# A minibinder for a Pseudodonghicola NUDIX hydrolase

The starting design is a 68-residue minibinder that lays its second strand alongside a strand of its target, a NUDIX hydrolase from Pseudodonghicola. The structures here are models, and every statement about better or worse binding comes from calculation, not measurement.

The target sequence, which may be one domain of the protein: MSGKNGKPRKQYGALPFIQVGGKLRVVLITSRTHQNWIFPKGNRVPGRSGADSALQEAREEAGVIGRRWGRMKLRGIVDHPDGKIDLTLYPMRVERLRTSWPEAHQRRRVLVSVCEGEKLLTFKASRRMLRQWAAHFRNLPAEAGGGLSRSRSSQDSRARSGCR

The starting binder: MKEFVVSRETMERIVDAESPLEVIGAADGIPDEELREVLKNAVLVVTFDDNTAKAYAEDGREYLIRAA

Predicted complex (target, then binder):
Amino acid sequence: MSGKNGKPRKQYGALPFIQVGGKLRVVLITSRTHQNWIFPKGNRVPGRSGADSALQEAREEAGVIGRRWGRMKLRGIVDHPDGKIDLTLYPMRVERLRTSWPEAHQRRRVLVSVCEGEKLLTFKASRRMLRQWAAHFRNLPAEAGGGLSRSRSSQDSRARSGCR
Amino acid sequence: MKEFVVSRETMERIVDAESPLEVIGAADGIPDEELREVLKNAVLVVTFDDNTAKAYAEDGREYLIRAA
Repeated sequence: MSGKNGKPRKQYGALPFIQVGGKLRVVLITSRTHQNWIFPKGNRVPGRSGADSALQEAREEAGVIGRRWGRMKLRGIVDHPDGKIDLTLYPMRVERLRTSWPEAHQRRRVLVSVCEGEKLLTFKASRRMLRQWAAHFRNLPAEAGGGLSRSRSSQDSRARSGCR
Repeated sequence: MKEFVVSRETMERIVDAESPLEVIGAADGIPDEELREVLKNAVLVVTFDDNTAKAYAEDGREYLIRAA
């Protein structure tokens, strides 16, 4: 038992996603100090919930405007070089991606597939969160059945060696 | 205070808590030492709603937490 360190610092972040042409995409950004690929996150904003703090961080850090998706949240410990972080992510449906936002000059931003996101994300905890959220989302019948574009899935299965 | 069932395969344990996430926080009070250690060391906890969560161990074991 190595409990000399204090409890991990709690942080709250968003898992911003959108469906484009029936395909699931997520927003990632780089951290300012180490240029790690992460989801937007920060400390709890005084007077706001963890979910509202997460939405604010998505706006400020990633230029994402949207709404919390359901009641789902994902929690795990991030082993950051500067210390452990007790991270809670809130899935967030993207309504707009701004081209100018408060931290645009400090951070890179990408909109990528789940597969590409798992490859980019620096920390195992965040990769696990993305993987489990995506698995859950893909099993929801309402989300899968609403789209206009329905491609033949046999052709999609042939691209099994890489991200699509 | 509610009763939650923590389960995996045929194993089931009842834990009193206010919410699925509080089952993880209440782990120190769980008499079953093996279950207590798994819940405290879970690498991921997914909360689906006020009544349901899953805890994931590093070795891939999954524990369902559901209101009784």

The binder's Val45 and Thr47 pair backbone to backbone with the target's Arg75 and Lys73. Between and beyond them, the binder's Val46 and Phe48 cover the target's Met72, also reaching Leu74 and His136, respectively. A target helix carrying Arg128, Met129 and Gln132 meets the binder's Val43, Leu44 and Tyr56. At the edges, the binder's Asp50 forms a salt bridge with the target's Arg71, and its Leu21 rests on the target's Arg75.

Each trial makes one swap in the incumbent, the best design so far, and is compared with it.

## The binder's second strand

What happens when the binder's Val43 becomes phenylalanine? Val43Phe is predicted to weaken binding greatly. The valine rests against the target's Arg128, whereas the variant cannot be placed reliably on the target. Both side chains are nonpolar, so the likely difficulty is shape: a ring needs much more room than a compact, branched valine.

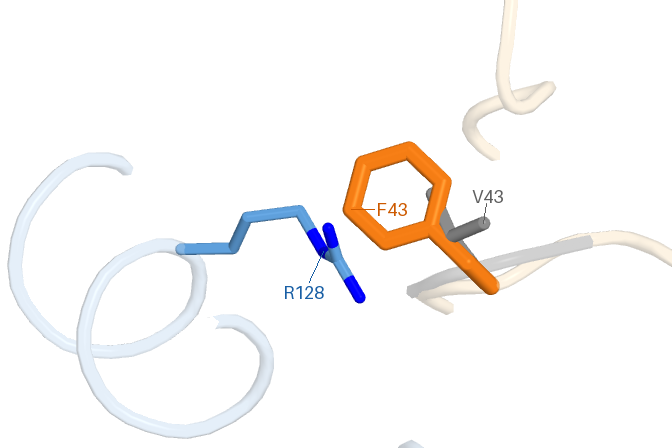
Val43Phe beside the target's Arg128, with the variant laid onto the earlier pose, the old side chain in gray, the new one in orange and the target in blue. Only one of the repeated predictions is pictured each time, with dashes for its possible hydrogen bonds; a bond that most other predictions lack is treated as absent in the text.

How does the strand respond to an acid in place of Thr47? With Thr47Asp, the modelled interaction gets much weaker. Threonine pairs with the backbone of the target's Lys73 and also packs against that residue, but the variant has no dependable binding position. An acid might seem a natural partner for lysine. However, threonine favors strands and aspartate does not, so the swap may undermine the pairing itself.

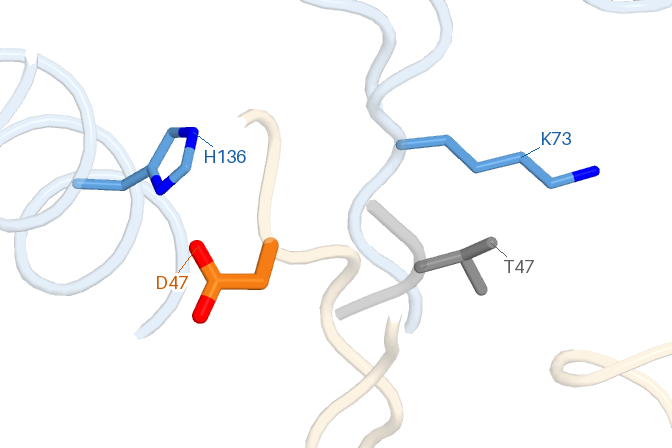
Thr47Asp laid onto the earlier pose, with the target's Lys73 and His136.

What if Val46 is trimmed to alanine? Val46Ala makes the modelled interface deteriorate sharply. Valine sits on the target's Met72 and Leu74, and with alanine the placement of the binder becomes uncertain. A lone methyl group probably covers too little of this nonpolar patch.

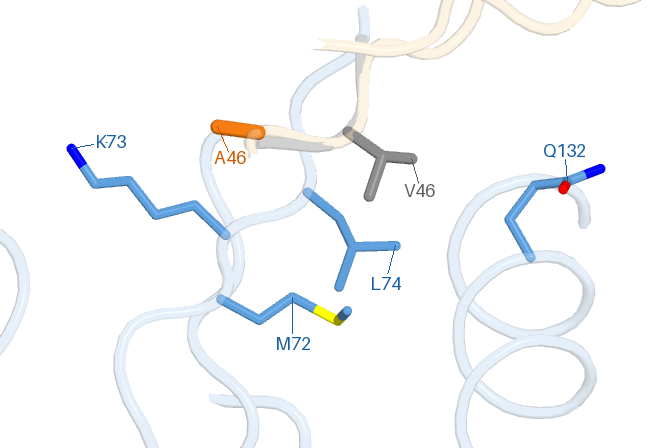
Val46Ala near the target's Met72, Lys73, Leu74 and Gln132.

Can methionine stand in for Phe48, at the end of the strand? Predicted binding is greatly reduced by Phe48Met. The ring lies against the target's Met72 and His136, while the methionine variant finds no convincing fit. Methionine is nonpolar too, but its flexible chain lacks the broad, rigid face that may suit this spot.

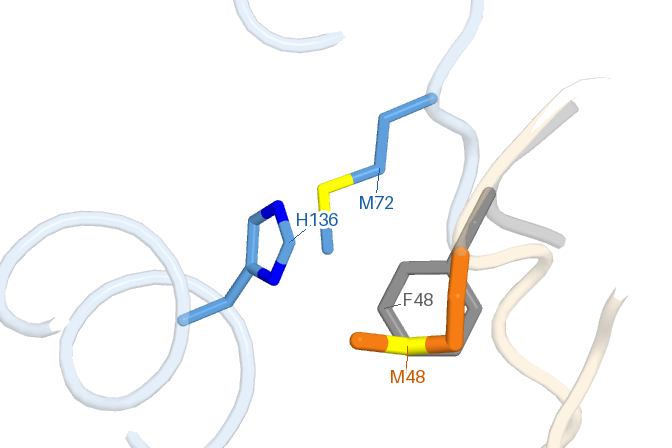
Phe48Met laid onto the earlier pose, beside the target's Met72 and His136.

And if position 46 takes a longer side chain, glutamine? Val46Gln gives a far weaker modelled interaction. Valine's contact with the target's Met72 and Leu74 again gives way to an unresolved complex. Glutamine would bring a polar amide to a greasy surface. Read alongside alanine, it suggests that the site wants both valine's bulk and its nonpolar character.

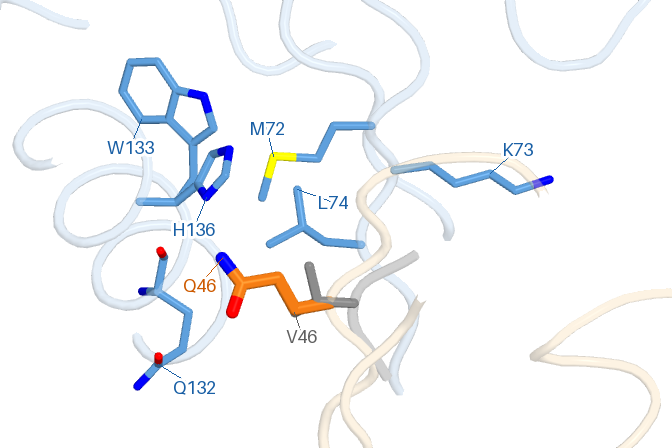
Val46Gln laid onto the earlier pose, among target residues including Met72, Leu74, Gln132 and Trp133.

Leu44 lies by the target's Arg128, so what does aspartate do there? Leu44Asp is predicted to weaken binding severely. Leucine packs against the target's Arg128, Met129 and Gln132, and no trustworthy arrangement emerges for its replacement. Arginine and glutamine have hydrocarbon stems below their polar tips, and a short, charged side chain is probably a poor cover for those stems and the methionine.

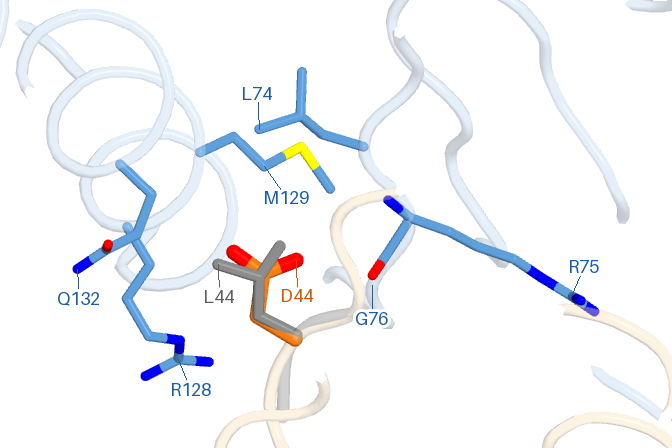
Leu44Asp laid onto the earlier pose, near the target's Leu74, Arg128, Met129 and Gln132.

What about phenylalanine at the same position? The modelled interface deteriorates badly with Leu44Phe. Where leucine nestles against the target's helix, the aromatic variant has no well-defined seat. Being nonpolar is apparently not enough: with both aspartate and phenylalanine faring poorly, position 44 seems to need something close to leucine's size and shape. The starting design remains the incumbent.

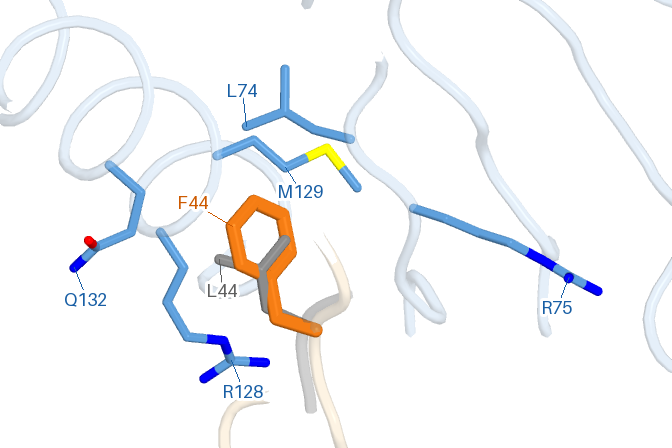
Leu44Phe laid onto the earlier pose, with the target's Leu74, Arg75, Arg128, Met129 and Gln132.

## The second helix and the paired strand

What follows when Leu21, in the binder's second helix, becomes serine? Leu21Ser improves predicted binding and is carried forward. Leucine leans on the target's Arg75, while serine only grazes that residue and Lys73. Less contact does not by itself explain a gain, though a small polar group may sit more comfortably beside these charged side chains.

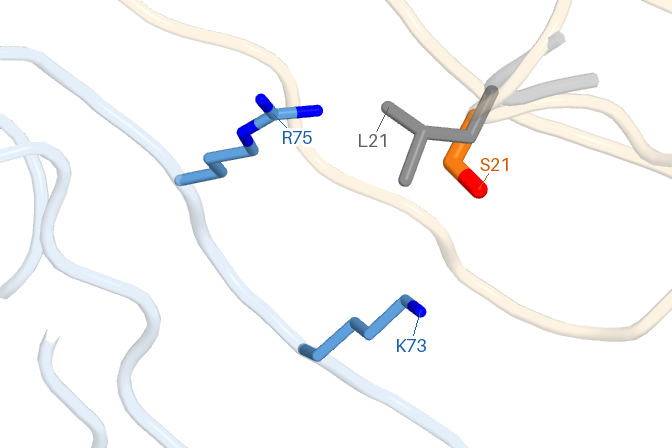
Leu21Ser with the target's Lys73 and Arg75.

With Ser21 in place, how does Phe48Met fare? The modelled interaction gets much weaker. Methionine packs on the target's Arg71 instead of the Met72 and His136 that the ring covers, and the binder moves. Its Ser21 gains a hydrogen bond involving backbone with the target's Arg75, and its Glu22 forms salt bridges with the target's Lys10 and Arg75. Meanwhile, the binder's Leu44 leaves the target's Arg128, Met129 and Gln132. The new polar contacts apparently cannot repay the lost packing.

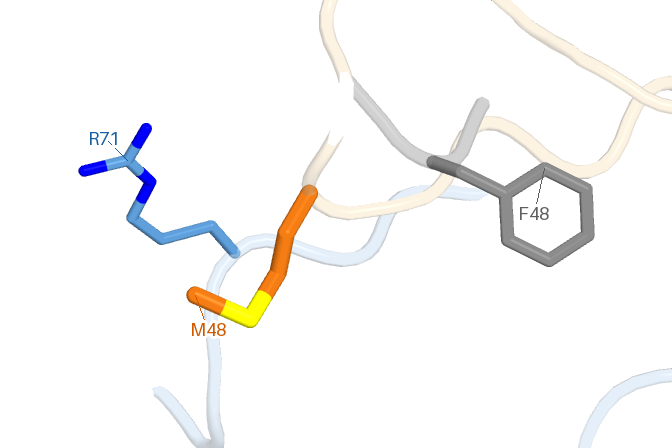
Phe48Met and the target's Arg71, with the old binder laid onto the new pose.

Val45 meets the target through its backbone, so what does a change to glutamate do? Val45Glu reduces predicted binding drastically. Valine pairs with the target's Arg75, but the glutamate variant settles nowhere with confidence. Glutamate has the same backbone atoms and a charge opposite to arginine's. Valine's contribution may therefore be indirect, holding the strand in shape or packing within the binder.

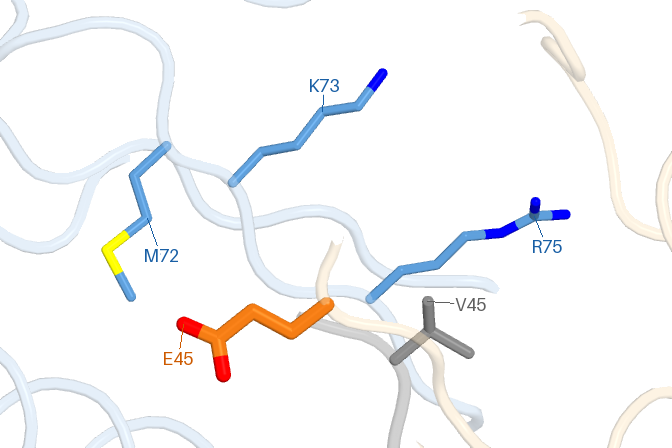
Val45Glu laid onto the earlier pose, near the target's Met72, Lys73 and Arg75.

What comes of replacing Pro20, at the start of the second helix, with leucine? Pro20Leu is predicted to strengthen binding, and it joins Ser21 in the incumbent. Neither side chain keeps a steady contact with the target, so contacts cannot account for the gain. Removing proline frees the backbone and restores an amide hydrogen, which might let the helix begin differently.

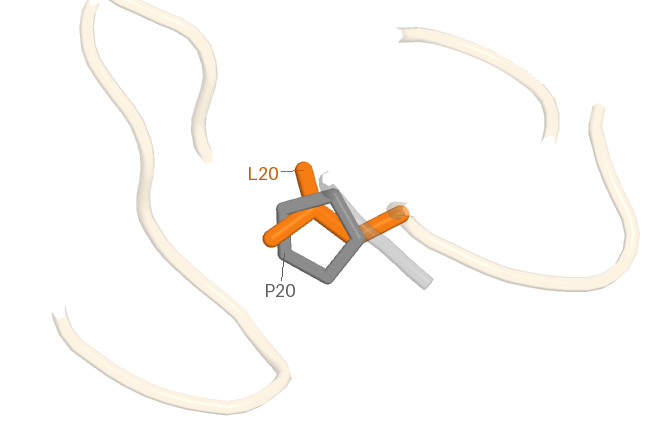
Pro20Leu, with no target residue close enough to be drawn.

## The end of the strand and its loop

How does the loop after the strand take a swap of Asp49 for glutamine? Under Asp49Gln, the modelled interface deteriorates steeply. Aspartate merely brushes the target's Arg71, yet without it the complex cannot be modelled with confidence. So light a contact hardly explains the loss. Aspartate often stabilizes tight turns, and its charge may also help near arginine.

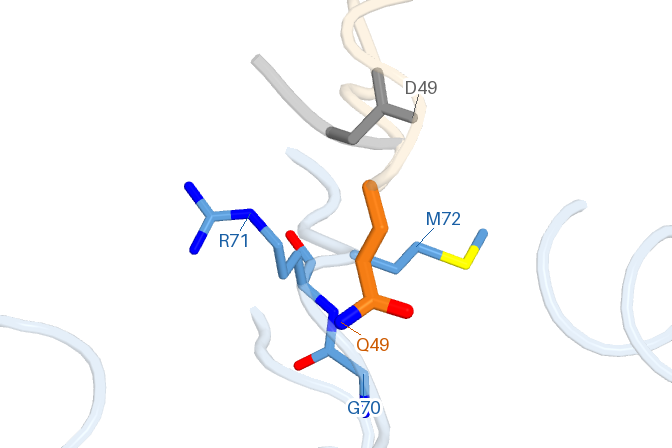
Asp49Gln laid onto the earlier pose, by the target's Gly70, Arg71 and Met72.

What does Thr47Asp do in a binder carrying Leu20 and Ser21? Predicted binding is again far lower. Threonine still pairs with and packs against the target's Lys73, and the aspartate variant still lacks a reliable position. The same result in both backgrounds supports the idea that this site needs a strand-forming residue more than an opposite charge.

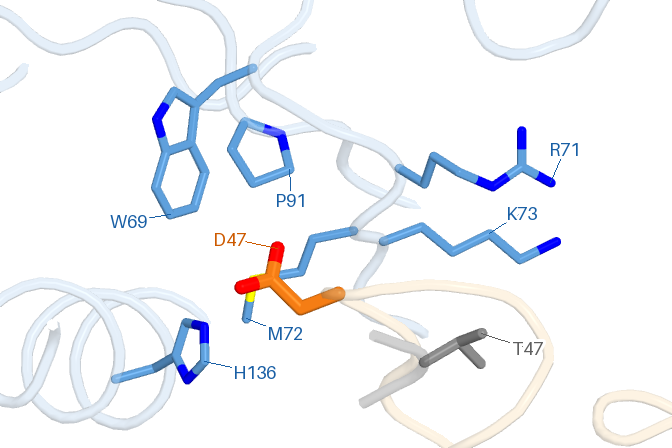
Thr47Asp laid onto the earlier pose, with target residues including Arg71, Met72, Lys73 and His136.

What is the effect of turning Asp50 into its neutral counterpart, asparagine? Asp50Asn is predicted to weaken binding, though less severely than the neighboring swaps. The salt bridge with the target's Arg71 becomes a hydrogen bond. Since the side chains are almost the same shape and the partner is retained, the missing charge is the likely cost.

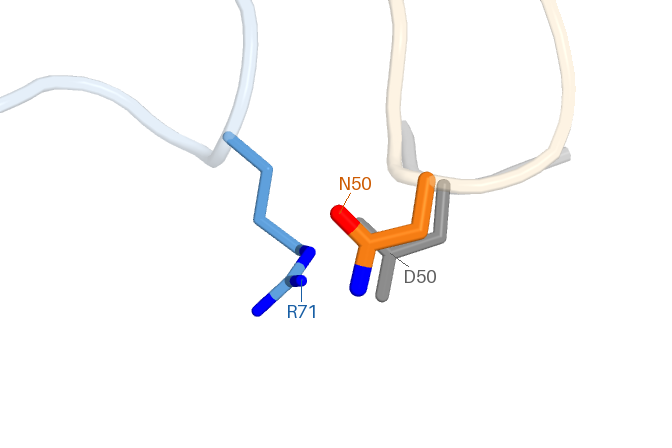
Asp50Asn beside the target's Arg71.

And how does Phe48Met behave with both helix swaps present? Once more, the modelled interaction gets far weaker. The binder shifts, and position 48 trades the target's Met72 and His136 for a glancing contact with its Arg25. The binder's Asp50 also loses its salt bridge with the target's Arg71. In every background tried, methionine fails to reproduce the ring's packing, suggesting that Phe48 anchors this end of the strand.

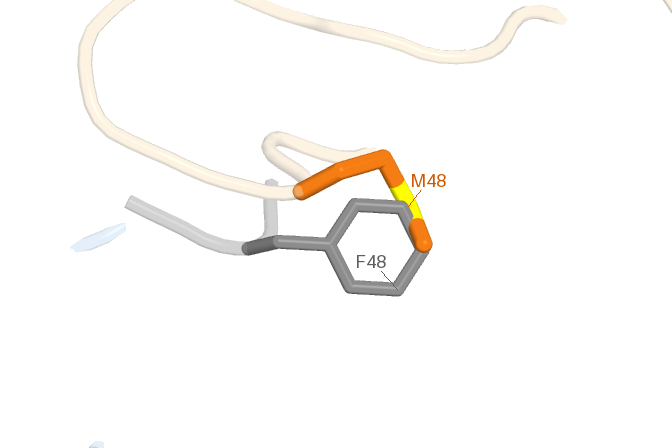
Phe48Met with the old binder laid onto the new pose and no target residue near enough to be drawn.

## The first helix

Val15, in the binder's first helix, has no lasting contact with the target, so what does leucine do there? Val15Leu is predicted to strengthen binding greatly and is kept. The binder repositions, and Leu15 makes a hydrogen bond involving backbone with the target's Lys73. Similar bonds link the binder's Ile14 to the target's Arg75, and its Ala17 to both Lys73 and Arg75. In exchange, the binder's Thr47 stops packing on Lys73, and its Asp50 gives up the salt bridge with the target's Arg71.

Leucine's side chain cannot form hydrogen bonds, so its effect is presumably indirect. It favors helices more than valine does and may reshape this stretch, presenting backbone carbonyls to the target's basic side chains.

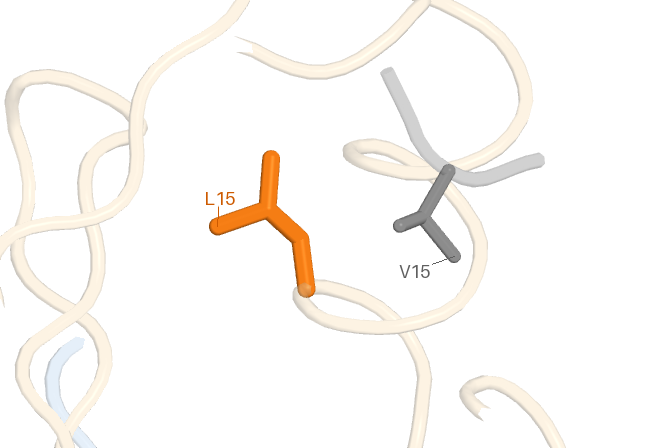
Val15Leu with the old binder laid onto the new pose and no target residue within drawing range.

## The whole interface

The best design overall carries Val15Leu, Pro20Leu and Leu21Ser. Its predicted binding is far better than the starting design's, and its interface is modelled with confidence.

Its sequence: MKEFVVSRETMERILDAESLSEVIGAADGIPDEELREVLKNAVLVVTFDDNTAKAYAEDGREYLIRAA

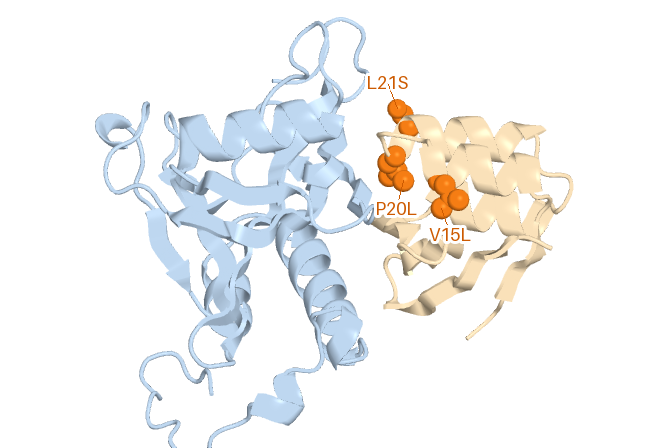
The final complex, with the target in pale blue, the binder in pale orange and the side chains that differ from the start as orange spheres.

The original strand pairing survives, and the helical region now contributes much more. The binder's Leu20 packs on the target's Arg75, Gly76 and Ile77, its Ser21 hydrogen-bonds to the target's Asp86, and its Glu18 and Glu22 form salt bridges with the target's Arg44 and Lys10. The contacts at positions 20 and 21 are absent when those swaps first appear, so they do not explain the earlier gains.

For this target, the predictions favor a well-formed strand, with the binder's Val45 and Thr47 paired to the target's Arg75 and Lys73. Along it they favor closely fitted nonpolar side chains: compact Val43 against the target's Arg128, Leu44 against its helix, Val46 over its Met72 and Leu74, and aromatic Phe48 by its Met72 and His136. In the loop they favor aspartate at 49 and 50, although the evidence for 50 comes from the earlier pose. In the helices they favor leucine at 15 and 20 and a small polar serine at 21, with nearby backbone available to the target's Lys73 and Arg75.

They argue against acids at strand positions 44, 45 and 47, even beside positive charges, and against rings at 43 or 44, a smaller or polar side chain at 46, and flexible methionine at 48.